Sequence changes in a minibinder against the putative tautomerase yrdN

The target is the putative tautomerase yrdN.

Target sequence: MPFVRISLLRGKSPEYLRAVSDNIHRALVETFNVPHADRFQVIHQHEPAELIFDRNYLAGPRSDDFALFAITAGKPRSTQVRQAFFKRAAELLGQSPGIRPEDIMIVVTTTSPDEWSFGDGRAQMSEPGWEAQAFGSAA

Starting binder sequence: NIYDFFERRLSGSSSEEFQEAYRQFRRLRRLLREAERRAADAGDAEDAQELEERARELRQQMHEMIREYLWN

Computed backbone of the complex, before any changes:
């Protein structure tokens, strides 16, 4: 984890979507110190009536290439780390697939360990000794 | 098991920080296996208890690393 919800307008190629997926994850790996294999993403491709945004709120003008990234993270990070993440995400997405920085909006939410179930109906991170129970003891 | 899973998560990263963590976790795991083996072979109850305490300390350090790197 973290978990990323990506919202953009329908009509992008599979290659475009792969670049978005790869480069938002790369920004998390580089700045949030996320293990590379820890990827959880949903891409929401919307009709115009389903993605509503202001064209000029604090940045802009936004185009129909607008992309919203809702990041659900576990542990909190400093303002400096979050700022580095926002900058790096814009750099990487600007390189591939070529999204302008004014079209990239990012929200980060911090959560507690007891707010996650990774499966089995369990809140693994909040369980005492879950490491031994979830995967068995290491010899 | 979680130790094998965690080692794969660390070793699969090109980050120098993750590679250092991988080497450290492997060292702790080797020490744990040795402490557990020696505790099982100990003929003296006091020696076995000391080695079991050492094993618990090593498991705690390993579990703290797992939580540090998997909770993001």
């Amino acid at each position: 984890m973290p978990f990323v919800r990506i919202s953009l307008l329908r009509g992008k190629s599979p290659e475009y979507l792969r670049a978005v997926s790869d480069n938002i994850h790369r920004a998390l790996v580089e700045t949030f110190n996320v293990p590379h294999a820890d990827r959880f993403q949903v891409i929401h491709q919307h009709e115009p009536a389903e993605l509503i945004f202001d064209r000029n709120y604090l940045a802009g003008p936004r185009s129909d290439d607008f992309a919203l990234f809702a990041i659900t993270a576990g542990k909190p990070r400093s303002t400096q780390v979050r700022q580095a993440f926002f900058k790096r995400a814009a750099e990487l997405l600007g390189q591939s697939p070529g999204i302008r920085p004014e079209d990239i909006m990012i929200v980060v939410t911090t959560t507690s360990p007891d707010e996650w179930s990774f499966g089995d109906g369990r809140a693994q991170m909040s369980e005492p000794g879950w490491e031994a129970q979830a995967f068995g003891s290491a010899a | 098991n979680i130790y094998d899973f965690f080692e794969r998560r660390l070793s699969g990263s090109s980050s120098e920080e993750f590679q250092e963590a991988y080497r450290q976790f492997r060292r702790l795991r080797r020490l744990l296996r040795e402490a557990e083996r020696r505790a099982a072979d100990a003929g003296d109850a006091e020696d076995a208890q000391e080695l079991e305490e050492r094993a618990r300390e090593l498991r705690q350090q390993m579990h703290e690393m797992i939580r540090e790197y998997l909770w993001n």

All structures and binding outcomes here are computer predictions rather than measurements.

1. The starting binder is the first working design. What happens when it takes the changes G12T, R33E and E68K?

Prediction: They are predicted to be tolerated, and the working design stays as it is. Binder positions 12 and 33 have no steady contact with the target before or after. Position 68 hydrogen-bonds to target K75 through its backbone, which may be why that bond survives the reversal of side-chain charge.

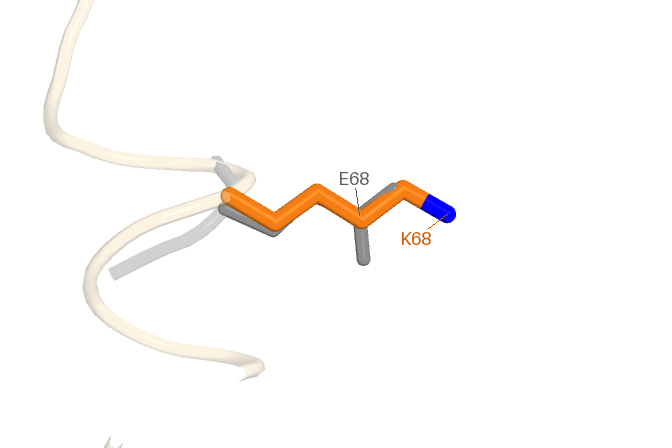
E68K, with no target residue near enough to draw; close-ups show old side chains in gray, new ones in orange and target residues in blue. Throughout, dashed lines are the polar contacts of just the one model drawn; the text counts only contacts that most of the models share.

2. How does the binder fare with R9W in helix 1 and E36A in helix 2?

Prediction: Predicted affinity is about the same, and neither change is kept. Binder R9 lies against target A37 and forms a salt bridge with target D38, whereas the tryptophan finds no steady partner. Position 36 has none in either form. The binder shifts, bringing its F18, Q19 and Y22 against target F135, which may offset the lost contacts.

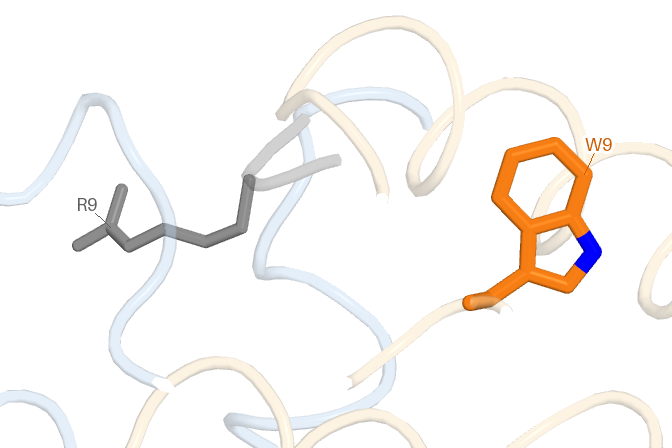
R9W, with the old binder laid onto the new pose and no target residue near enough to draw.

3. What if R9W is paired with S14P, in the loop after helix 1?

Prediction: The pair is predicted to be damaging and is dropped. Binder R9's salt bridge to target D38 is removed, while S14 has no steady contact to lose. The candidate cannot be placed reliably on the target, so its contacts are unknown. Proline restricts the backbone, which may not suit the loop in this particular sequence.

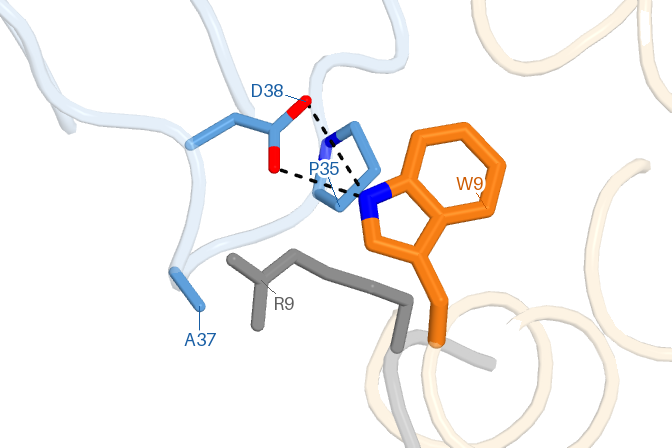
R9W beside target P35, A37 and D38.

4. What comes of I2A in helix 1 together with F18Y in helix 2?

Prediction: The modelled interaction holds about level, so the working design is unchanged. Binder I2 touches target W130, E131 and F135, and the smaller alanine sits against A132, Q133 and F135. At binder position 18, tyrosine keeps the contacts with target N33 and P35, loses V34 and adds a hydrogen bond to the N33 backbone. These exchanges may roughly cancel.

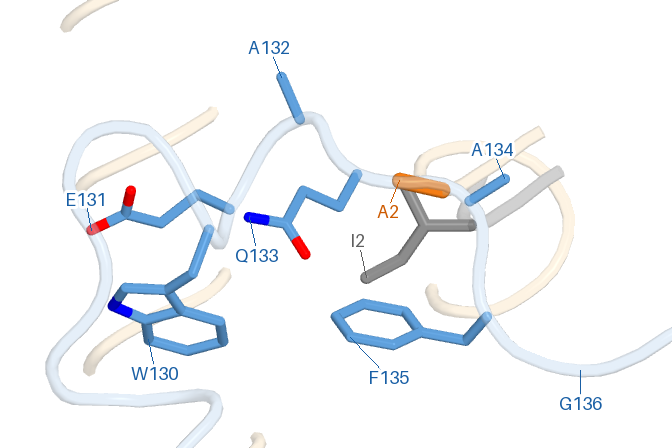
I2A with the target stretch from W130 to G136.

5. How does a candidate with R9K and, at the C-terminus, N72E compare?

Prediction: Predicted affinity is lower, and the candidate is set aside. Binder N72 rests against target M1, P2 and V34 and hydrogen-bonds to G74 and R77. Glutamate is longer, charged and lacks the amide donor, while lysine at position 9 may pair less well than arginine with target D38. No dependable bound structure emerges, and either change could be responsible.

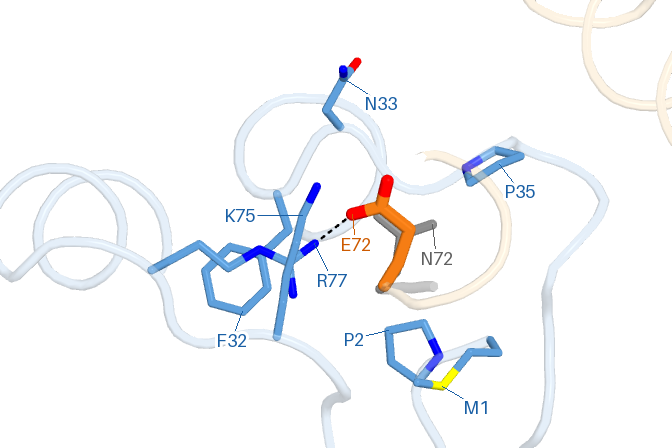
N72E among target residues including M1, P2, K75 and R77.

6. What is the effect of Y3H in helix 1 with Y69F and L70P at the end of helix 3?

Prediction: The predicted loss is large, and none is kept. Binder Y3 has no steady contact, Y69 only grazes target N33 and P35, and L70 lightly brushes target M1, D38, M125 and W130. Such faint contacts hardly explain the loss, and the candidate's placement is uncertain. One possibility is that proline distorts the helix end and displaces the binder's closely engaged W71 and N72.

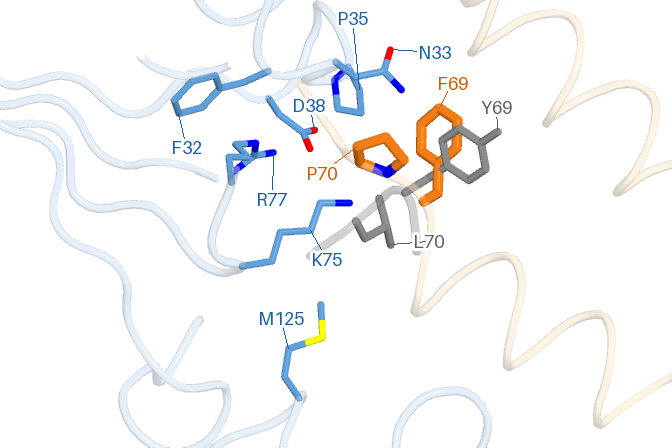
Y69F and L70P, overlaid on the earlier pose, near target N33, P35, D38 and M125.

7. What follows from Y3W combined with W71D in the binder's tail?

Prediction: The modelled interaction gets much weaker, and both changes are discarded. Binder W71 nestles among target M1, G74, K75, T111, S112, P113, W116 and M125, whereas binder Y3 has no steady partner. A small, charged aspartate is unlikely to fill the space of an indole ring. That makes W71D the likelier cause, though there is no reliable structure to confirm it.

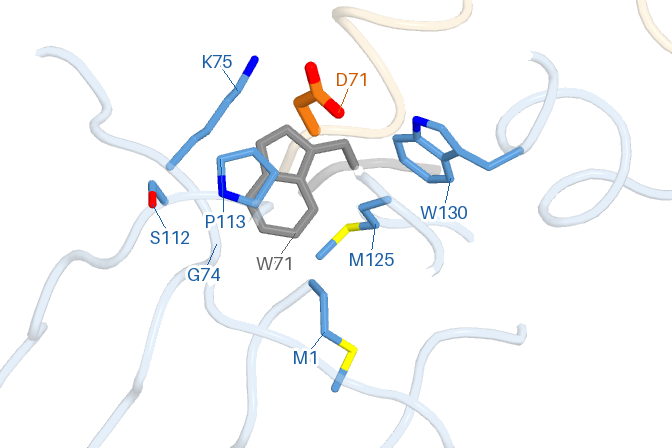
W71D with target residues including M1, G74, K75, P113 and M125.

8. What happens when R9W comes with the loop change S13G?

Prediction: The pair is predicted to be advantageous, and this candidate becomes the working design. In place of the arginine's salt bridge, binder W9 lies against target P35 and D38 and hydrogen-bonds to D38. G13 just brushes target P35, where serine had no steady contact. Nearby, binder G12 gains a backbone hydrogen bond with target H36, and binder S15 bonds to target N33. Since R9W brings no gain in candidates 2 and 3, glycine's flexibility may be what lets the ring and loop settle here.

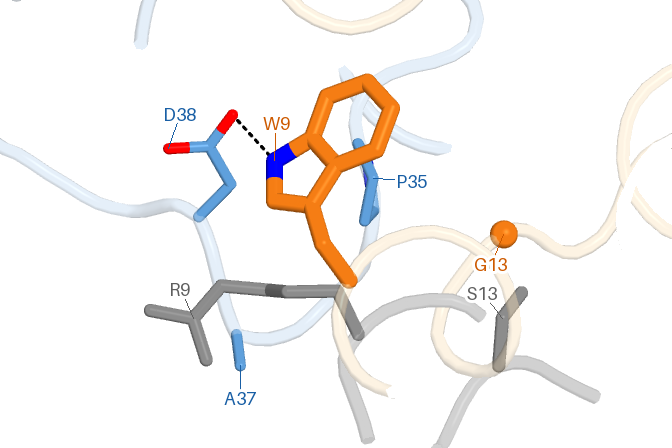
R9W and S13G beside target P35, A37 and D38.

9. How does this working design respond to I2M and, in helix 3, R67Y?

Prediction: There is a predicted loss, so neither change is carried forward. Binder position 2 trades target E131, A132, Q133 and F135 for W130. Binder R67 touches target W130 and forms a salt bridge with E131, while the uncharged tyrosine lies against P113 and M125 instead. The binder shifts and loses its loop hydrogen bonds to target H36 and N33, so the cost may be spread across the interface.

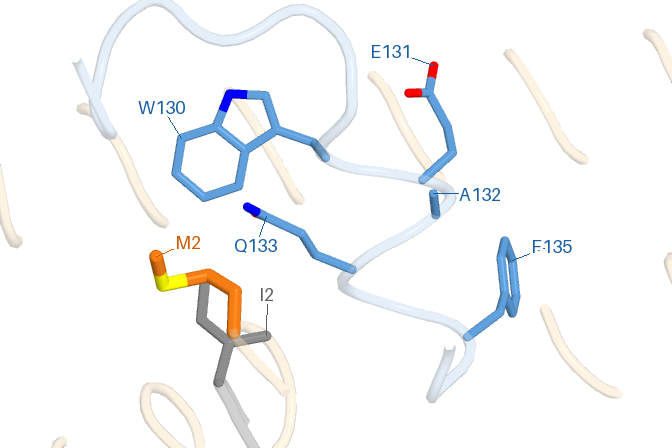
I2M with target W130, E131, A132, Q133 and F135.

10. What do F5I in helix 1 and W71F do together?

Prediction: They are predicted to be severely damaging and are not adopted. Binder F5 contacts target F135, a pairing of aromatic rings that isoleucine cannot reproduce. Phenylalanine at position 71 remains aromatic but may be too small for the site lined by target M1, P113 and W116. The candidate has no trustworthy placement, and the two effects cannot be separated.

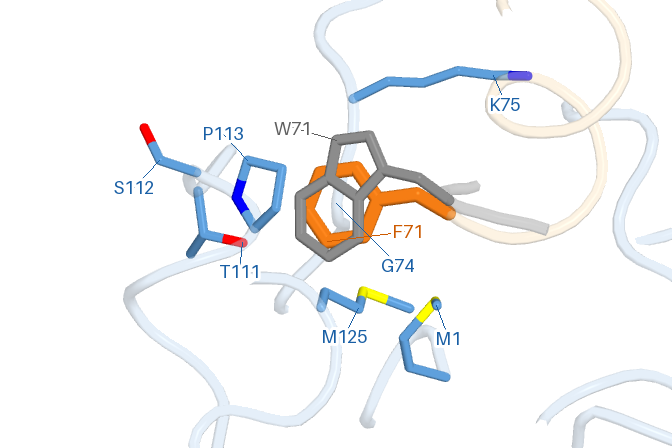
W71F among target M1, G74, K75, T111, S112, P113 and M125.

11. Where do R67I and W71M leave the binder?

Prediction: Predicted affinity is far lower, and the working design stands. Isoleucine cannot keep binder R67's salt bridge to target E131, and methionine lacks the broad, flat face that binder W71 sets among target G74, P113 and W116. The new contacts cannot be modelled with confidence. Every replacement of W71 so far accompanies a large loss, suggesting that tryptophan's shape matters, although each comes with another change.

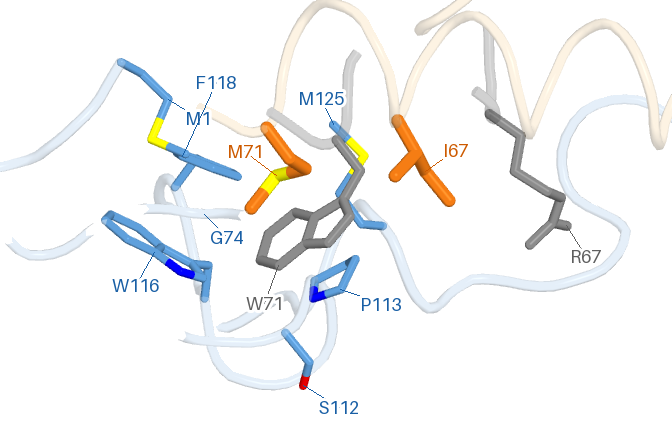
W71M and R67I with target residues including M1, P113, W116 and M125.

12. What is the result of combining G12T, S14P and H63Y?

Prediction: The modelled interaction gets stronger, and all three enter the working design. Binder T12 keeps glycine's backbone bond to target H36 and adds packing against H36 and A37, with hydrogen bonds to their backbones. Where binder S14 only grazed target V29, proline fits against V29, N33 and V34. Position 63 loses its contacts with target E131 and A132, so the first two changes seem the likelier contributors. Neither brings a gain in its earlier setting, in candidates 1 and 3, so they may depend on each other or on binder G13.

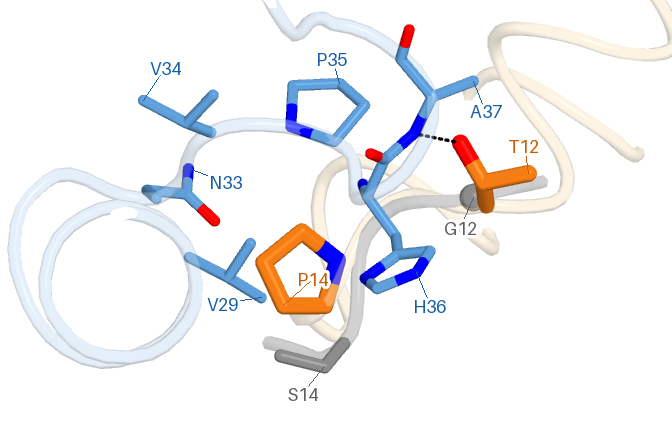
G12T and S14P beside target V29 and the stretch from N33 to A37.

13. How does a candidate carrying I2H, R67K and N72P fare?

Prediction: It shows a large predicted loss and is dropped. In the working design, binder I2 touches target F135, binder R67 hydrogen-bonds to the backbones of target M125 and E127, and binder N72 bonds to target D38, G74, K75 and R77. Proline has neither a backbone NH nor a side-chain amide, and lysine is less able than arginine to bridge separate acceptors. With no reliable bound structure, these remain possible explanations.

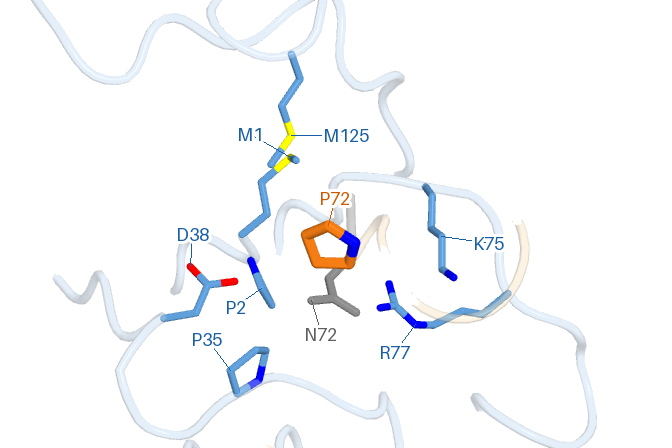
N72P with target residues including M1, P2, D38, K75 and R77.

14. What happens with I2L and F5W, both early in helix 1?

Prediction: Predicted affinity is higher, and both changes are carried forward. Leucine keeps isoleucine's contact with target F135. Binder F5 has no steady contact by this stage, but the larger tryptophan reaches F135. Binder Y3 and F6 also close on that ring, and Y3 meets target A138. The gain plausibly comes from this fuller hydrophobic cluster, though neither change is tested alone.

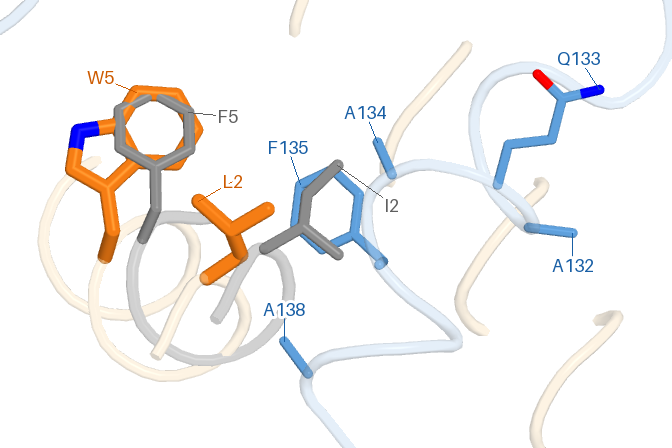
I2L and F5W near target A132, Q133, A134, F135 and A138.

15. What is the effect of Q19R in helix 2 with E68K in helix 3?

Prediction: The modelled interaction gets weaker, and the pair is left behind. Neither position has a steady target contact before or after, so direct contacts do not explain the result. Elsewhere, binder Y3 loses target A138 and A139, and binder W5 loses target F135, which hints at an indirect effect.

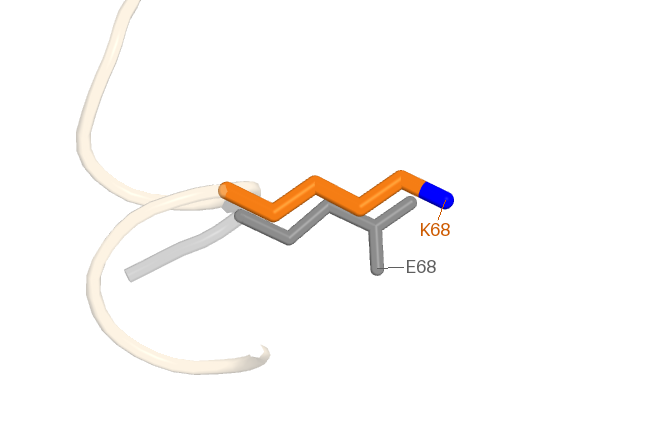
E68K, with no target residue close enough to show.

16. What if E68K is paired with R33E instead?

Prediction: This pair is predicted to be tolerated, but it is not taken up. Neither position engages the target in either form, although binder Y3 again loses target A138 and A139. Together with candidate 1, this suggests that the loss in candidate 15 involves Q19R or the combined rise in positive charge.

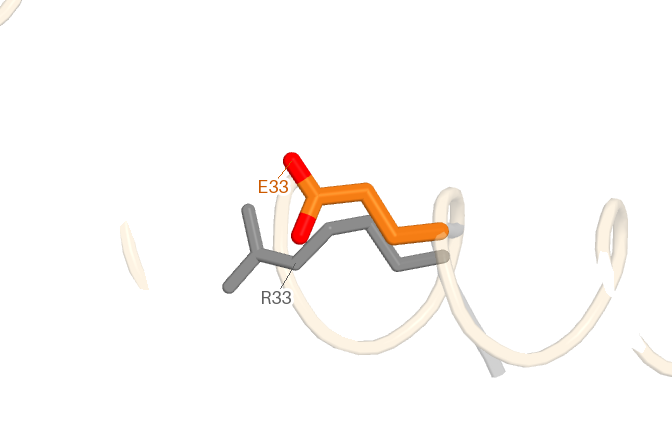
R33E, with no target residue within drawing range.

17. How do A42S, in a loop, and A48R, in helix 3, affect the binder?

Prediction: Predicted affinity is essentially unchanged, and the working design remains. Neither the alanines nor their replacements make steady contact with the target, which probably explains why more polar side chains make little difference.

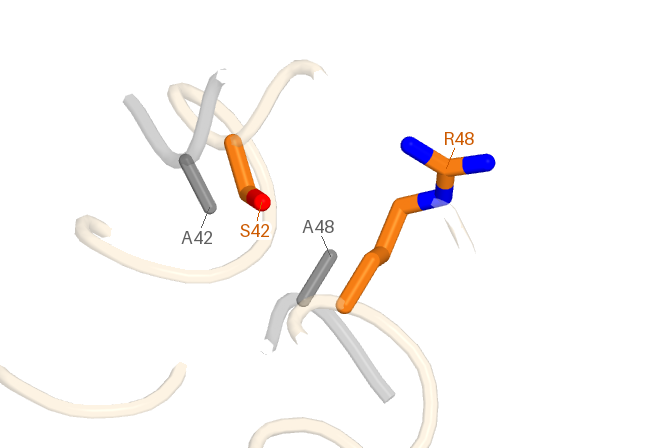
A42S and A48R, with no target residue near enough to appear.

18. What comes of E50R and E64P, both in helix 3?

Prediction: They bring a predicted gain and join the working design. Neither position has a steady target contact before or after, so the cause is unclear. Binder E36 gains contact with target S137, and binder R67 with target M125, while binder W5, I66 and W71 lose target F135, W130 and M125, respectively. Proline may adjust the helix, or the removal of negative charge may suit a target segment containing E127 and E131.

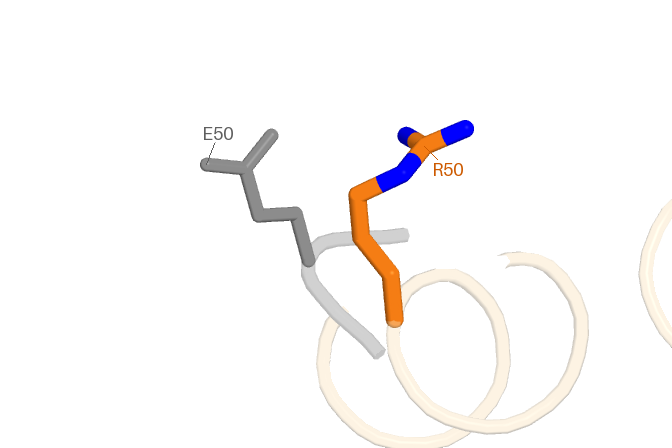
E50R, with no target residue close enough to draw.

19. How does the working design respond to L32I in helix 2 and L70H in helix 3?

Prediction: The changes are predicted to be strongly damaging, and neither is kept. Binder L32 rests on target A138, and binder L70 on target M125 and W130. A polar histidine may suit that hydrophobic patch poorly, and isoleucine's branching could disturb the packing at position 32. The candidate cannot be confidently positioned, but the large loss in candidate 6 adds to the suspicion that L70 matters.

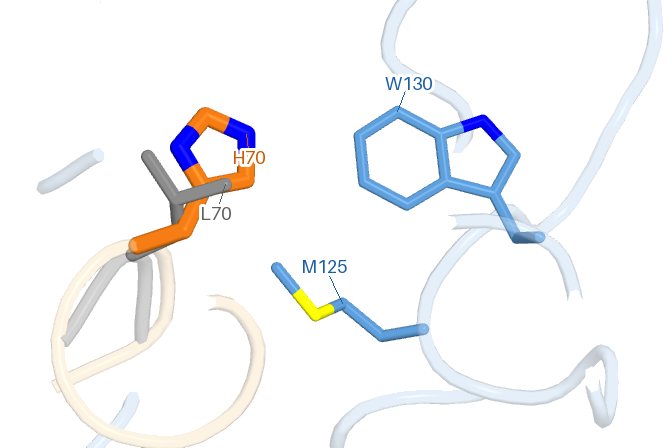
L70H, overlaid on the earlier pose, beside target M125 and W130.

The best design overall is candidate 18, which carries I2L, F5W, R9W, G12T, S13G, S14P, E50R, H63Y and E64P. Its predicted interaction is far stronger than that of the starting binder, and its interface is modelled with confidence.

Final binder sequence: NLYDWFERWLSTGPSEEFQEAYRQFRRLRRLLREAERRAADAGDAEDAQRLEERARELRQQMYPMIREYLWN

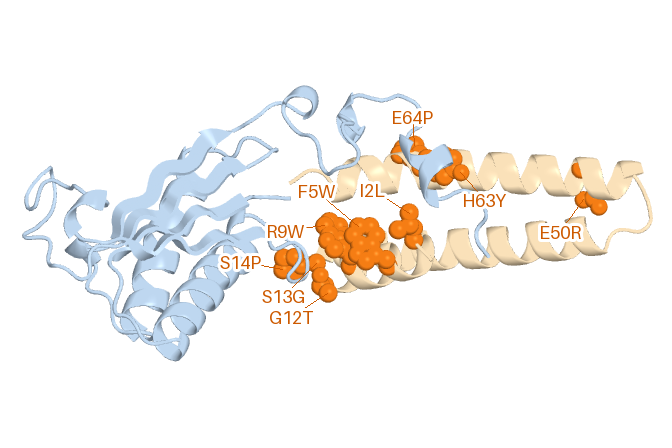
The whole final complex, with the target in pale blue, the binder in pale orange and side chains that differ from the start as orange spheres.

What does this target want from a binder? The predictions favor an anchor at the binder's C-terminus. This means a tryptophan at 71 for the site formed by target M1, G74, K75, T111 to P113 and W116, a hydrophobic leucine at 70 against target M125 and W130, and an asparagine at 72 that bonds to target D38 and, through its backbone, to K75 and R77. An arginine at binder position 67 adds a salt bridge to target E131 and hydrogen bonds to the backbones of M125 and E127.

Along target V29 to D38, the predictions favor a combination of binder residues: a broad tryptophan at 9, a hydrogen-bonding threonine at 12, a flexible glycine at 13 and a closely packed proline at 14, with S15 and F18 meeting target N33. Around target F135, they favor hydrophobic and aromatic side chains, supplied in the final binder by L2, Y3, F6 and I66.

The predictions argue against replacing binder W71, L70, N72 or R67, although every such loss involves more than one change. They also caution against expecting W9, T12 or P14 to help without the neighboring changes. Binder positions 33, 42 and 48, which have no steady target contact, accept the polar or charged replacements tried with little change in predicted affinity.